# Design review: a nanobody against a Floccifex porci MerR family regulator

The nanobody covered a patch of helices and loops on a MerR family transcriptional regulator from Floccifex porci. This surface combined aliphatic side chains with charged residues and exposed backbone.

Target sequence: MKISEASKIAGVSKRTLQYYDDEGLLSVKRMENNHRDYDLESLQIIWKILNLKEMGFELEEIRRLLVQDRISFDEKKEEIRKKIKDYQIQYKYIEYIERNGYPEINKKESYIEQIEKMKKEIDNNIIK

Starting nanobody: EVQLVESGGGLVQAGGSLRLSCVASGITSLSPRLAWYRQPPGNERDWVATILVKYTGYADSVKGRFTVSRDNAKNTLYLQMNSLEPEDTATYYCWDDYRKIWGQGTLVTVSS

The two are predicted to dock like this:
Amino acid sequence: MKISEASKIAGVSKRTLQYYDDEGLLSVKRMENNHRDYDLESLQIIWKILNLKEMGFELEEIRRLLVQDRISFDEKKEEIRKKIKDYQIQYKYIEYIERNGYPEINKKESYIEQIEKMKKEIDNNIIK
Amino acid sequence: EVQLVESGGGLVQAGGSLRLSCVASGITSLSPRLAWYRQPPGNERDWVATILVKYTGYADSVKGRFTVSRDNAKNTLYLQMNSLEPEDTATYYCWDDYRKIWGQGTLVTVSS
Repeated sequence: MKISEASKIAGVSKRTLQYYDDEGLLSVKRMENNHRDYDLESLQIIWKILNLKEMGFELEEIRRLLVQDRISFDEKKEEIRKKIKDYQIQYKYIEYIERNGYPEINKKESYIEQIEKMKKEIDNNIIK
Repeated sequence: EVQLVESGGGLVQAGGSLRLSCVASGITSLSPRLAWYRQPPGNERDWVATILVKYTGYADSVKGRFTVSRDNAKNTLYLQMNSLEPEDTATYYCWDDYRKIWGQGTLVTVSS
């Protein structure tokens, strides 16, 4: 099928489809008029690429994942779980500042050490 | 009817090399994603290598020793096997991931 049809089916720009082909992720044939011919196999690869992007993988990672026997998502899931935890702590930190104002400076520690200590105490429900 | 036929297997001494071929017939072009698997005697079929267009991936046990490649004009998938070890002894199969078909296999025996 022509690039315009493939672009509509995949919901991505023609430039994106050309980029995937130029990077060697697709095996796009040329028609008699020298236009690109996207087949069902190419569309299935595009579908996999788009799903992996939605999971947060970068294109360089996707290249490696597509040539593996099986894709394990455990590391990506753990990475995302840690980000969720970090945002939850950040939200609680904002609530603490709203309630109490900025903490008093402890001259015995660096500013960053004091902030990290307070974040740990908030995470452990020691302070509110 | 689409068929995959492997060839190039045989008996080789440890440290030797072999080049396997997988010829696809009944098609106008090779699928973008093709793979090699192997089945050691009395064991399950294990993944060896995958090629997606020009990108390649390898099992840890063969990385650096084996090279997968393709020749689209000949509808042929290759596996160059160097520094062969006795544990590489197996029947080697090619796999078309799009069509979900196996080749019939070629036996590789590596003697110590």

The patch included the target's loop from Gly24 to Lys29, helical faces around Glu41 and Ile45 and around Leu66 and Val67, and a loop at Gln68 and Asp69. Numbering runs sequentially along each chain, without an antibody scheme.

All structures were modeled, and each binding verdict was predicted from the modeled interface, not measured. Each candidate was built on the best design so far, called the reference, and compared with it.

## 1. S29R+Y55D

In CDR1, Ser29 hydrogen-bonded to target Lys29. In CDR2, Tyr55 bonded to the target's Glu23 backbone and lay against Glu23, Gly24, Leu25 and Arg63. Binding of this variant was expected to be weaker than the reference's. No reliable pose emerged, though arginine may have been repelled by the target's lysine.

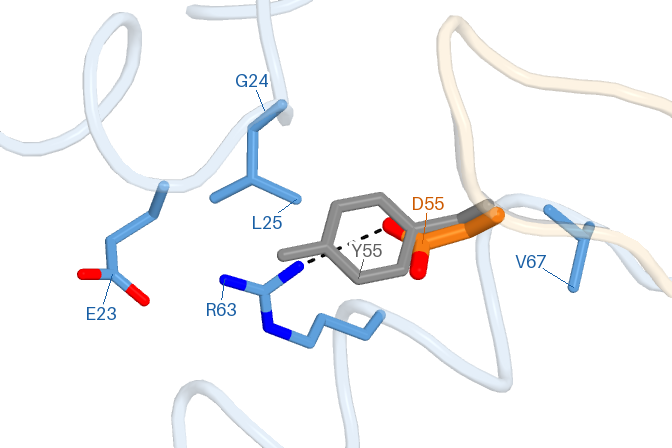
Y55D near target Glu23, Gly24, Leu25 and Arg63, with the old side chain gray, the new one orange and target residues blue. Each close-up shows one of several predicted models, with close polar atoms joined by dashes; a bond that most other predictions lack is treated as absent in the text.

## 2. G57A

Gly57 in CDR2 only grazed target Val67. Swapping in alanine was predicted to leave a much weaker binder, and the complex could not be modeled with confidence. Perhaps there was no room for a methyl group, or the backbone needed a conformation that favors glycine.

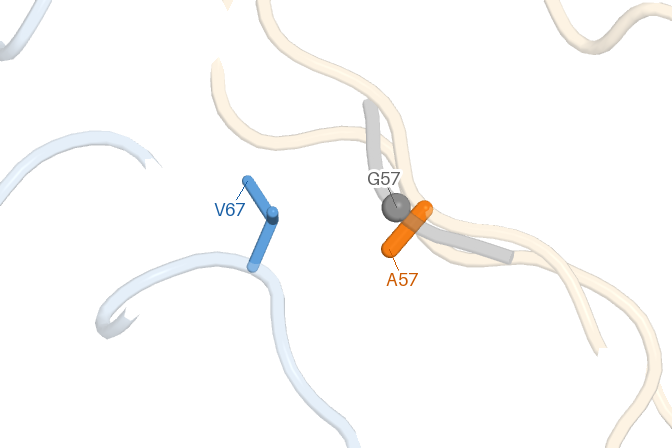
G57A beside target Val67.

## 3. V53S+Y98K

Val53 in CDR2 rested on target Gly24, Leu26 and Ser27, and Tyr98 in CDR3 on target Glu41 and Gln44. The computed verdict on this pair was strongly unfavorable. Lost packing at either site could have been responsible, but the new contacts were uncertain.

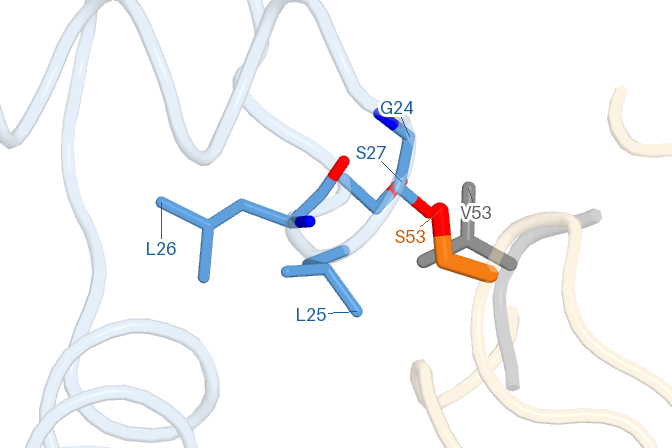
V53S laid onto the reference pose, with target Gly24, Leu26 and Ser27.

## 4. K54Y

Lys54 in CDR2 leaned against target Gly24. With tyrosine in place, the binder was predicted to underperform the reference. Its placement was unresolved, but the lysine's charge may have suited the target's neighboring acidic run of Asp21, Asp22 and Glu23.

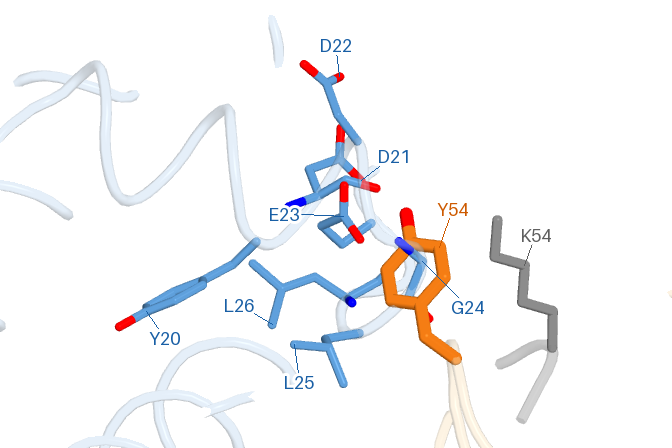
K54Y laid onto the reference pose, with target residues Tyr20 through Leu26.

## 5. S29T+Y98D

Binder Ser29 bonded to target Lys29, while binder Tyr98 covered target Glu41 and Gln44. Relative to the reference, predicted binding deteriorated sharply. There was no dependable model of the contacts. An aspartate near target Glu41 would plausibly be repelled, although the threonine may also have contributed.

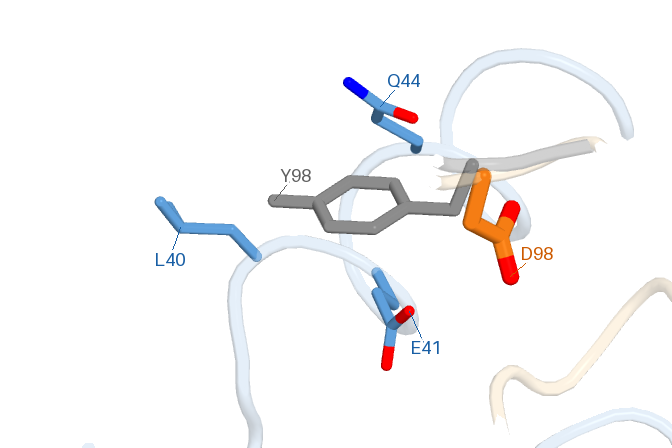
Y98D laid onto the reference pose, with target Leu40, Glu41 and Gln44.

## 6. Y55N

Binder Tyr55 spanned target Glu23, Gly24, Leu25 and Arg63, with a hydrogen bond to the Glu23 backbone. The asparagine variant was expected to bind more strongly, and it became the reference.

Asn55 bonded to the backbone of target Gly24 and kept contact with target Arg63. A compact, neutral amide apparently served this exposed backbone better than a large ring. The setback in candidate 1 therefore probably came from aspartate or from S29R, more than from losing tyrosine.

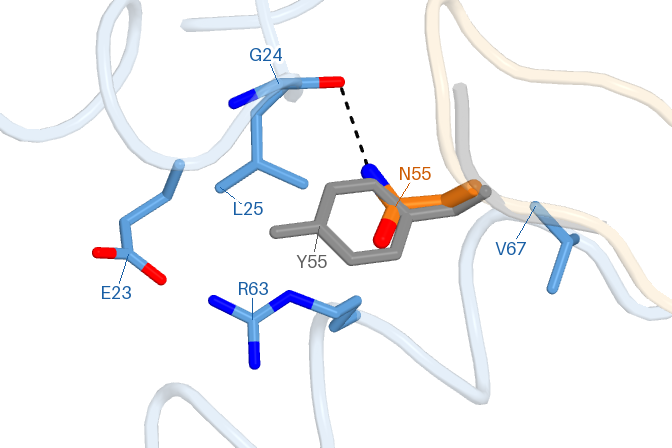
Y55N among target Glu23, Gly24, Leu25 and Arg63.

## 7. S29Q+R33M

In CDR1, Ser29 bonded to target Lys29, and Arg33 to the backbone of target Leu66 and Gln68. Swapping in this pair was predicted to weaken binding greatly, and no trustworthy pose resulted. Methionine cannot donate arginine's side-chain hydrogen bonds, a likely cost that could not be separated from that of S29Q.

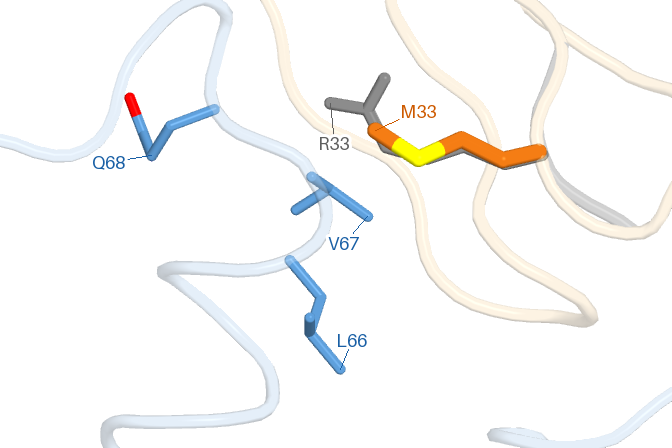
R33M laid onto the reference pose, with target Leu66, Val67 and Gln68.

## 8. T50V+K54H

In CDR2, Thr50 sat against target Val67, while Lys54 now just brushed target Gly24. The predicted verdict was heavily unfavorable. The edits removed a hydroxyl and most of a positive charge, but without a settled pose, the contacts offered no explanation.

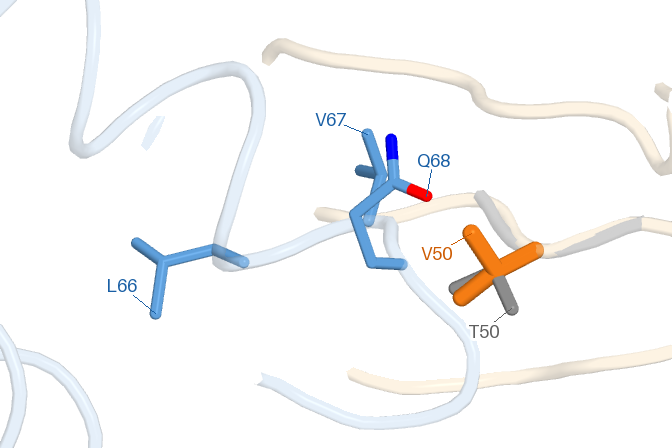
T50V laid onto the reference pose, with target Leu66, Val67 and Gln68.

## 9. P32K+Y98N

Pro32 in CDR1 touched target Ser27, Glu41 and Ile45, and binder Tyr98 touched target Glu41 and Gln44. With both edits in place, the binder was predicted to outbind the reference, and both were carried forward.

Lys32 lay along target Leu26, Glu41 and Ile45 and formed a salt bridge with target Asp39. The backbones of binder Lys32 and Arg33 gained hydrogen bonds to target Glu41, which Asn98 still touched. Binder Ser31 lost its bond to that glutamate, and binder Val53 its contact with target Gly24. The new polar contacts probably outweighed these losses, though neither edit was tested alone.

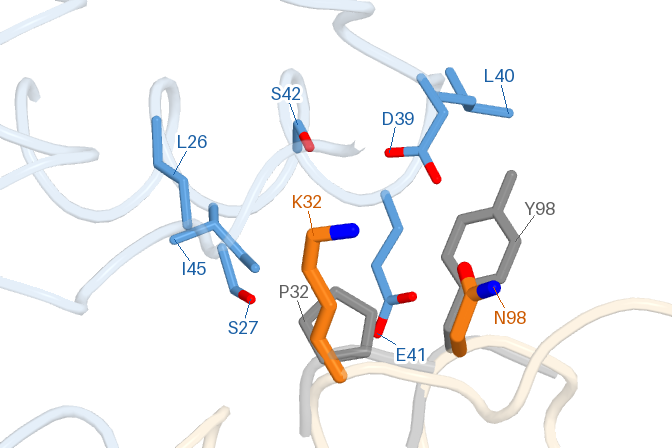
P32K+Y98N with target Leu26, Asp39, Glu41 and Ile45.

## 10. R33Y

Binder Arg33 bonded to the backbone of target Leu66 and Gln68 and, through its own backbone, to target Glu41. It also sat near the like charge of target Lys48. With tyrosine there, computed binding fell far below the reference's.

Tyr33 kept the bonds to target Glu41 and Leu66 but lost the one to Gln68, and binder Lys32 shifted from target Leu26 to Ser27. Arginine's ability to bridge backbone groups seemed to matter more than relief from charge repulsion.

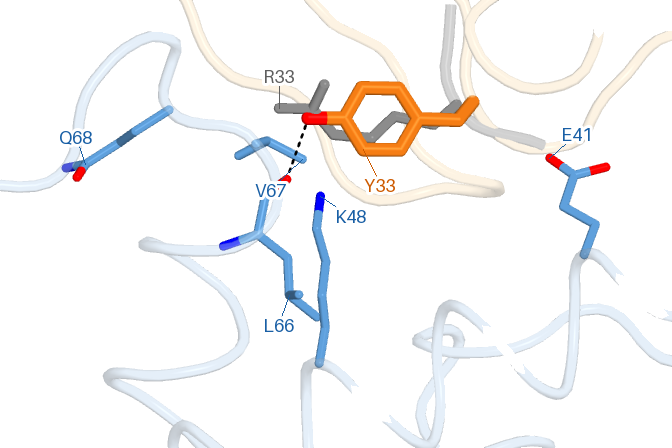
R33Y with target Glu41, Lys48, Leu66 and Gln68.

## 11. R33V

Binder Arg33 linked target Glu41 to the target backbone at Leu66 and Gln68. The valine variant was expected to bind far more weakly than the reference. It could not be placed reliably, and a short nonpolar side chain presumably could not replace arginine's reach or hydrogen bonds.

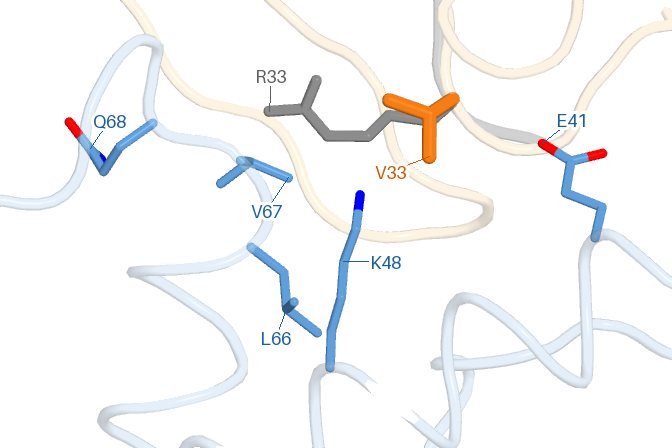
R33V laid onto the reference pose, with target Glu41, Lys48, Leu66 and Gln68.

## 12. S31L

Ser31 in CDR1 now made only marginal contact with target Glu41. Swapping in leucine was predicted to leave a far poorer binder. The binding geometry was uncertain, but a bulky nonpolar group may have crowded that glutamate where it met the CDR1 backbone.

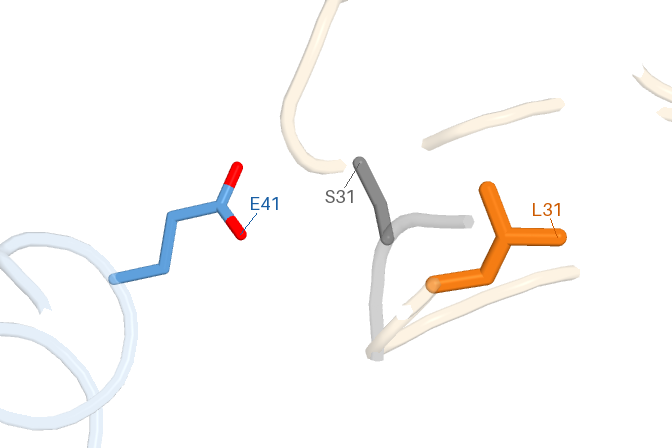
S31L beside target Glu41.

## 13. T50N+G57R

Binder Thr50 rested on target Val67, which binder Gly57 skimmed. The computed verdict was strongly unfavorable, with no convincing pose. Since even alanine had been poorly tolerated in place of Gly57, arginine was a likely culprit, leaving the effect of T50N unknown.

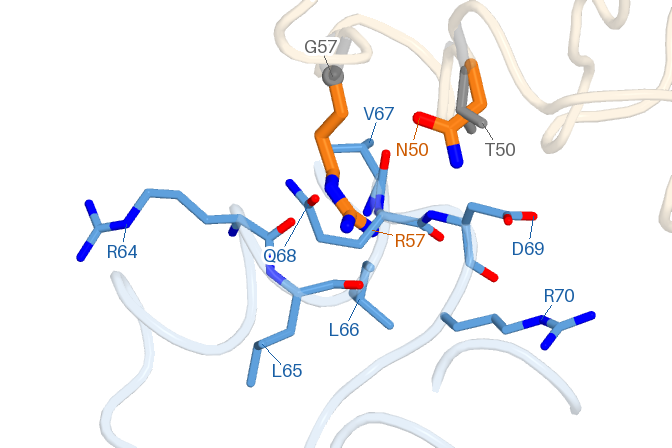
T50N+G57R laid onto the reference pose, with target residues Arg64 through Arg70.

## 14. L52R+G57R

Leu52 in CDR2 nestled against target Ile45 and Leu66, and binder Gly57 lay at the edge of target Val67. Relative to the reference, predicted binding deteriorated greatly. No clear arrangement emerged. Putting a charge against hydrophobic residues may have compounded the loss of the glycine.

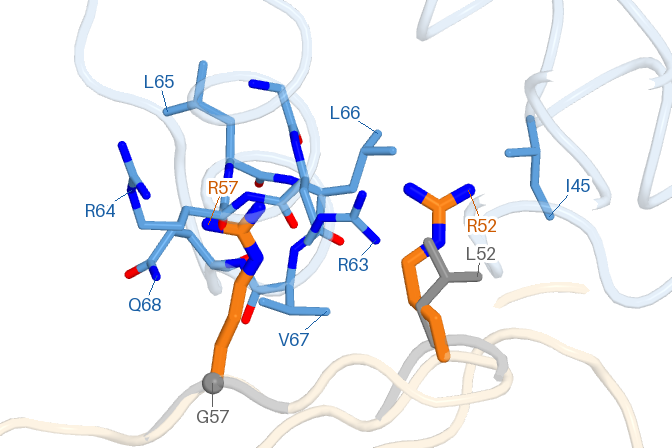
L52R+G57R laid onto the reference pose, with target Ile45, Arg63, Leu66 and Val67.

## 15. L52I

Binder Leu52 made nonpolar contact with target Ile45 and Leu66. For the isoleucine variant, binding was expected to be much weaker than the reference's, and its contacts could not be assigned. Isoleucine has the same size but branches nearer the backbone, so shape appeared to matter beyond hydrophobicity.

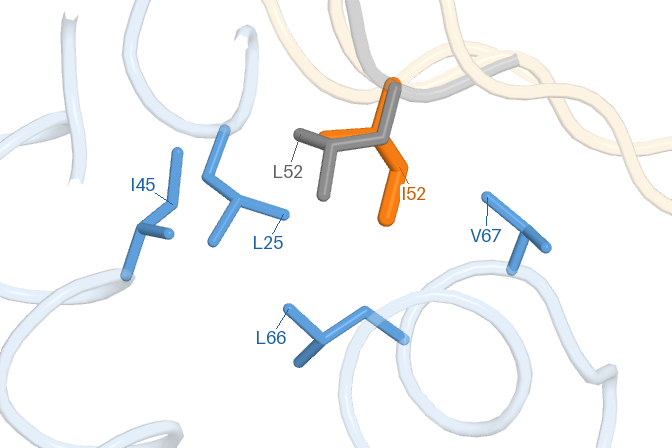
L52I laid onto the reference pose, with target Leu25, Ile45, Leu66 and Val67.

## 16. K32L+V53G

Binder Lys32 touched target Leu26, Glu41 and Ile45 and paired with target Asp39. Binder Val53 lay on target Leu26 and Ser27. Swapping in leucine and glycine was predicted to give a stronger binder, which became the reference.

Leu32 contacted target Lys29, Glu41, Ser42 and Ile45 and kept the backbone bond to Glu41, while Gly53 only grazed target Ser27. The backbones of binder Leu30 and Lys54 gained bonds to target Lys29 and Ser27, respectively. The salt bridge to target Asp39 disappeared, as did one between binder Asp97 and target Lys48. Together, the edits may have let both CDRs settle closer to the target's loop.

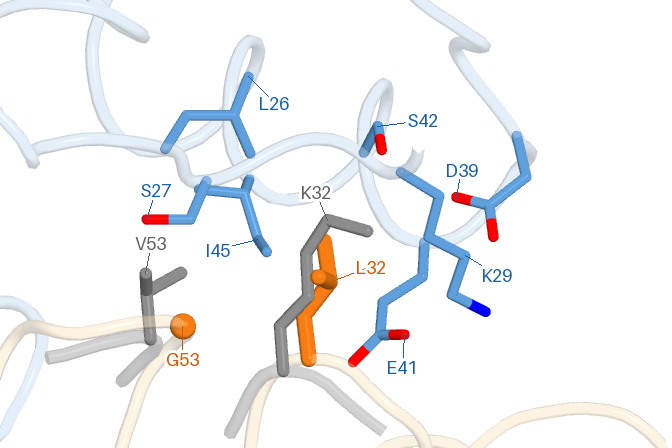
K32L+V53G with target Ser27, Lys29, Glu41, Ser42 and Ile45.

## 17. L52P+N98R

Binder Leu52 met target Ile45 and Leu66, and binder Asn98 met target Glu41. The predicted verdict was very unfavorable, and the pose was indeterminate. Proline may have removed packing and distorted CDR2, so the arginine could not be judged separately.

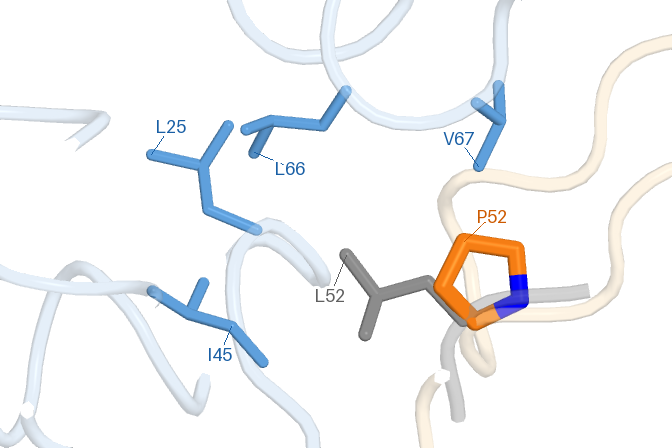
L52P laid onto the reference pose, with target Leu25, Ile45 and Leu66.

## 18. R33Q+G53L

Binder Arg33 bonded to target Glu41, Leu66 and Gln68, while binder Gly53 lightly touched target Ser27. With these edits in place, the binder was predicted to fall far short of the reference. No firm pose was found. Glutamine may have lacked the reach of arginine, or leucine may have pushed CDR2 off the target's loop.

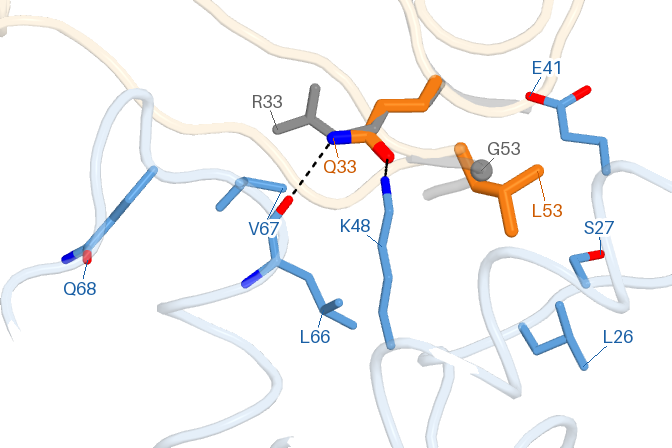
R33Q+G53L with target Leu26, Ser27, Glu41, Leu66 and Gln68.

## 19. L32N+L52G

Binder Leu32 and Leu52 shared target Ile45, the former also touching target Lys29, Glu41 and Ser42 and the latter target Leu66. Relative to the reference, computed binding dropped steeply. The new contacts were unresolved, but removing both leucines probably stripped away much of the hydrophobic contact.

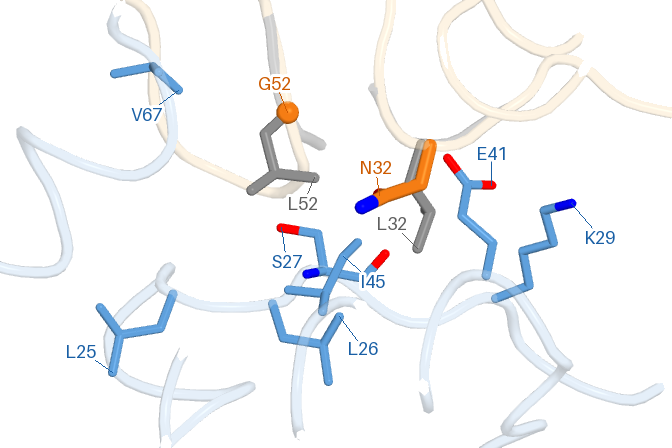
L32N+L52G laid onto the reference pose, with target Lys29, Glu41 and Ile45.

## The best design and what the target favored

Candidate 16 gave the best design: EVQLVESGGGLVQAGGSLRLSCVASGITSLSLRLAWYRQPPGNERDWVATILGKNTGYADSVKGRFTVSRDNAKNTLYLQMNSLEPEDTATYYCWDDNRKIWGQGTLVTVSS

It differed from the start by P32L+V53G+Y55N+Y98N and was predicted to bind far better, with moderate confidence in the modeled interface. In this model, binder Asn55 bonded to the backbone of target Arg63 and touched target Val67, so its partners had shifted since candidate 6.

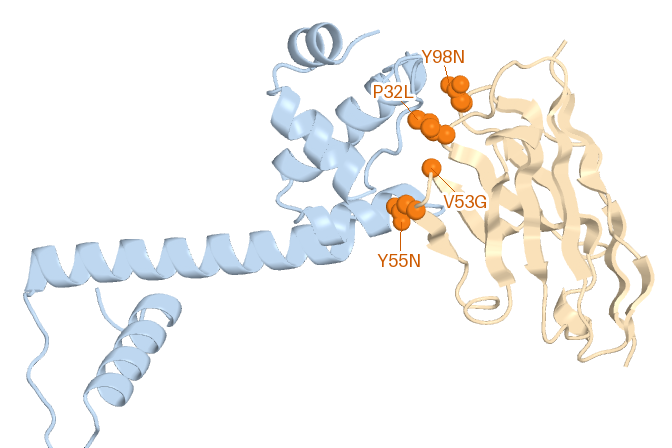
The final complex, with the target pale blue, the binder pale orange and side chains that differ from the start as orange spheres.

The predictions favored a closely fitted hydrophobic center surrounded by hydrogen bonds, many involving backbone. Binder Leu32 and Leu52 covered target Ile45, Leu52 also met target Leu66, and binder Thr50 met target Val67. Binder Arg33 supplied a long hydrogen-bond donor for the target backbone at Leu66 and Gln68, while the CDR1 backbone held target Glu41. Binder Ser29 bonded to target Lys29, and the unedited framework residues Tyr37 and Trp47 engaged the target around Asp69.

Elsewhere on the binder, the predictions favored a small neutral amide at position 55. Leu32, Gly53 and Asn98 were supported only as parts of paired edits, and salt bridges could be given up when packing and backbone bonds were gained. Single edits argued most clearly against replacing Arg33, changing the branching of Leu52, enlarging Gly57 or putting a bulky nonpolar residue at Ser31, and less strongly against trading Lys54 for tyrosine.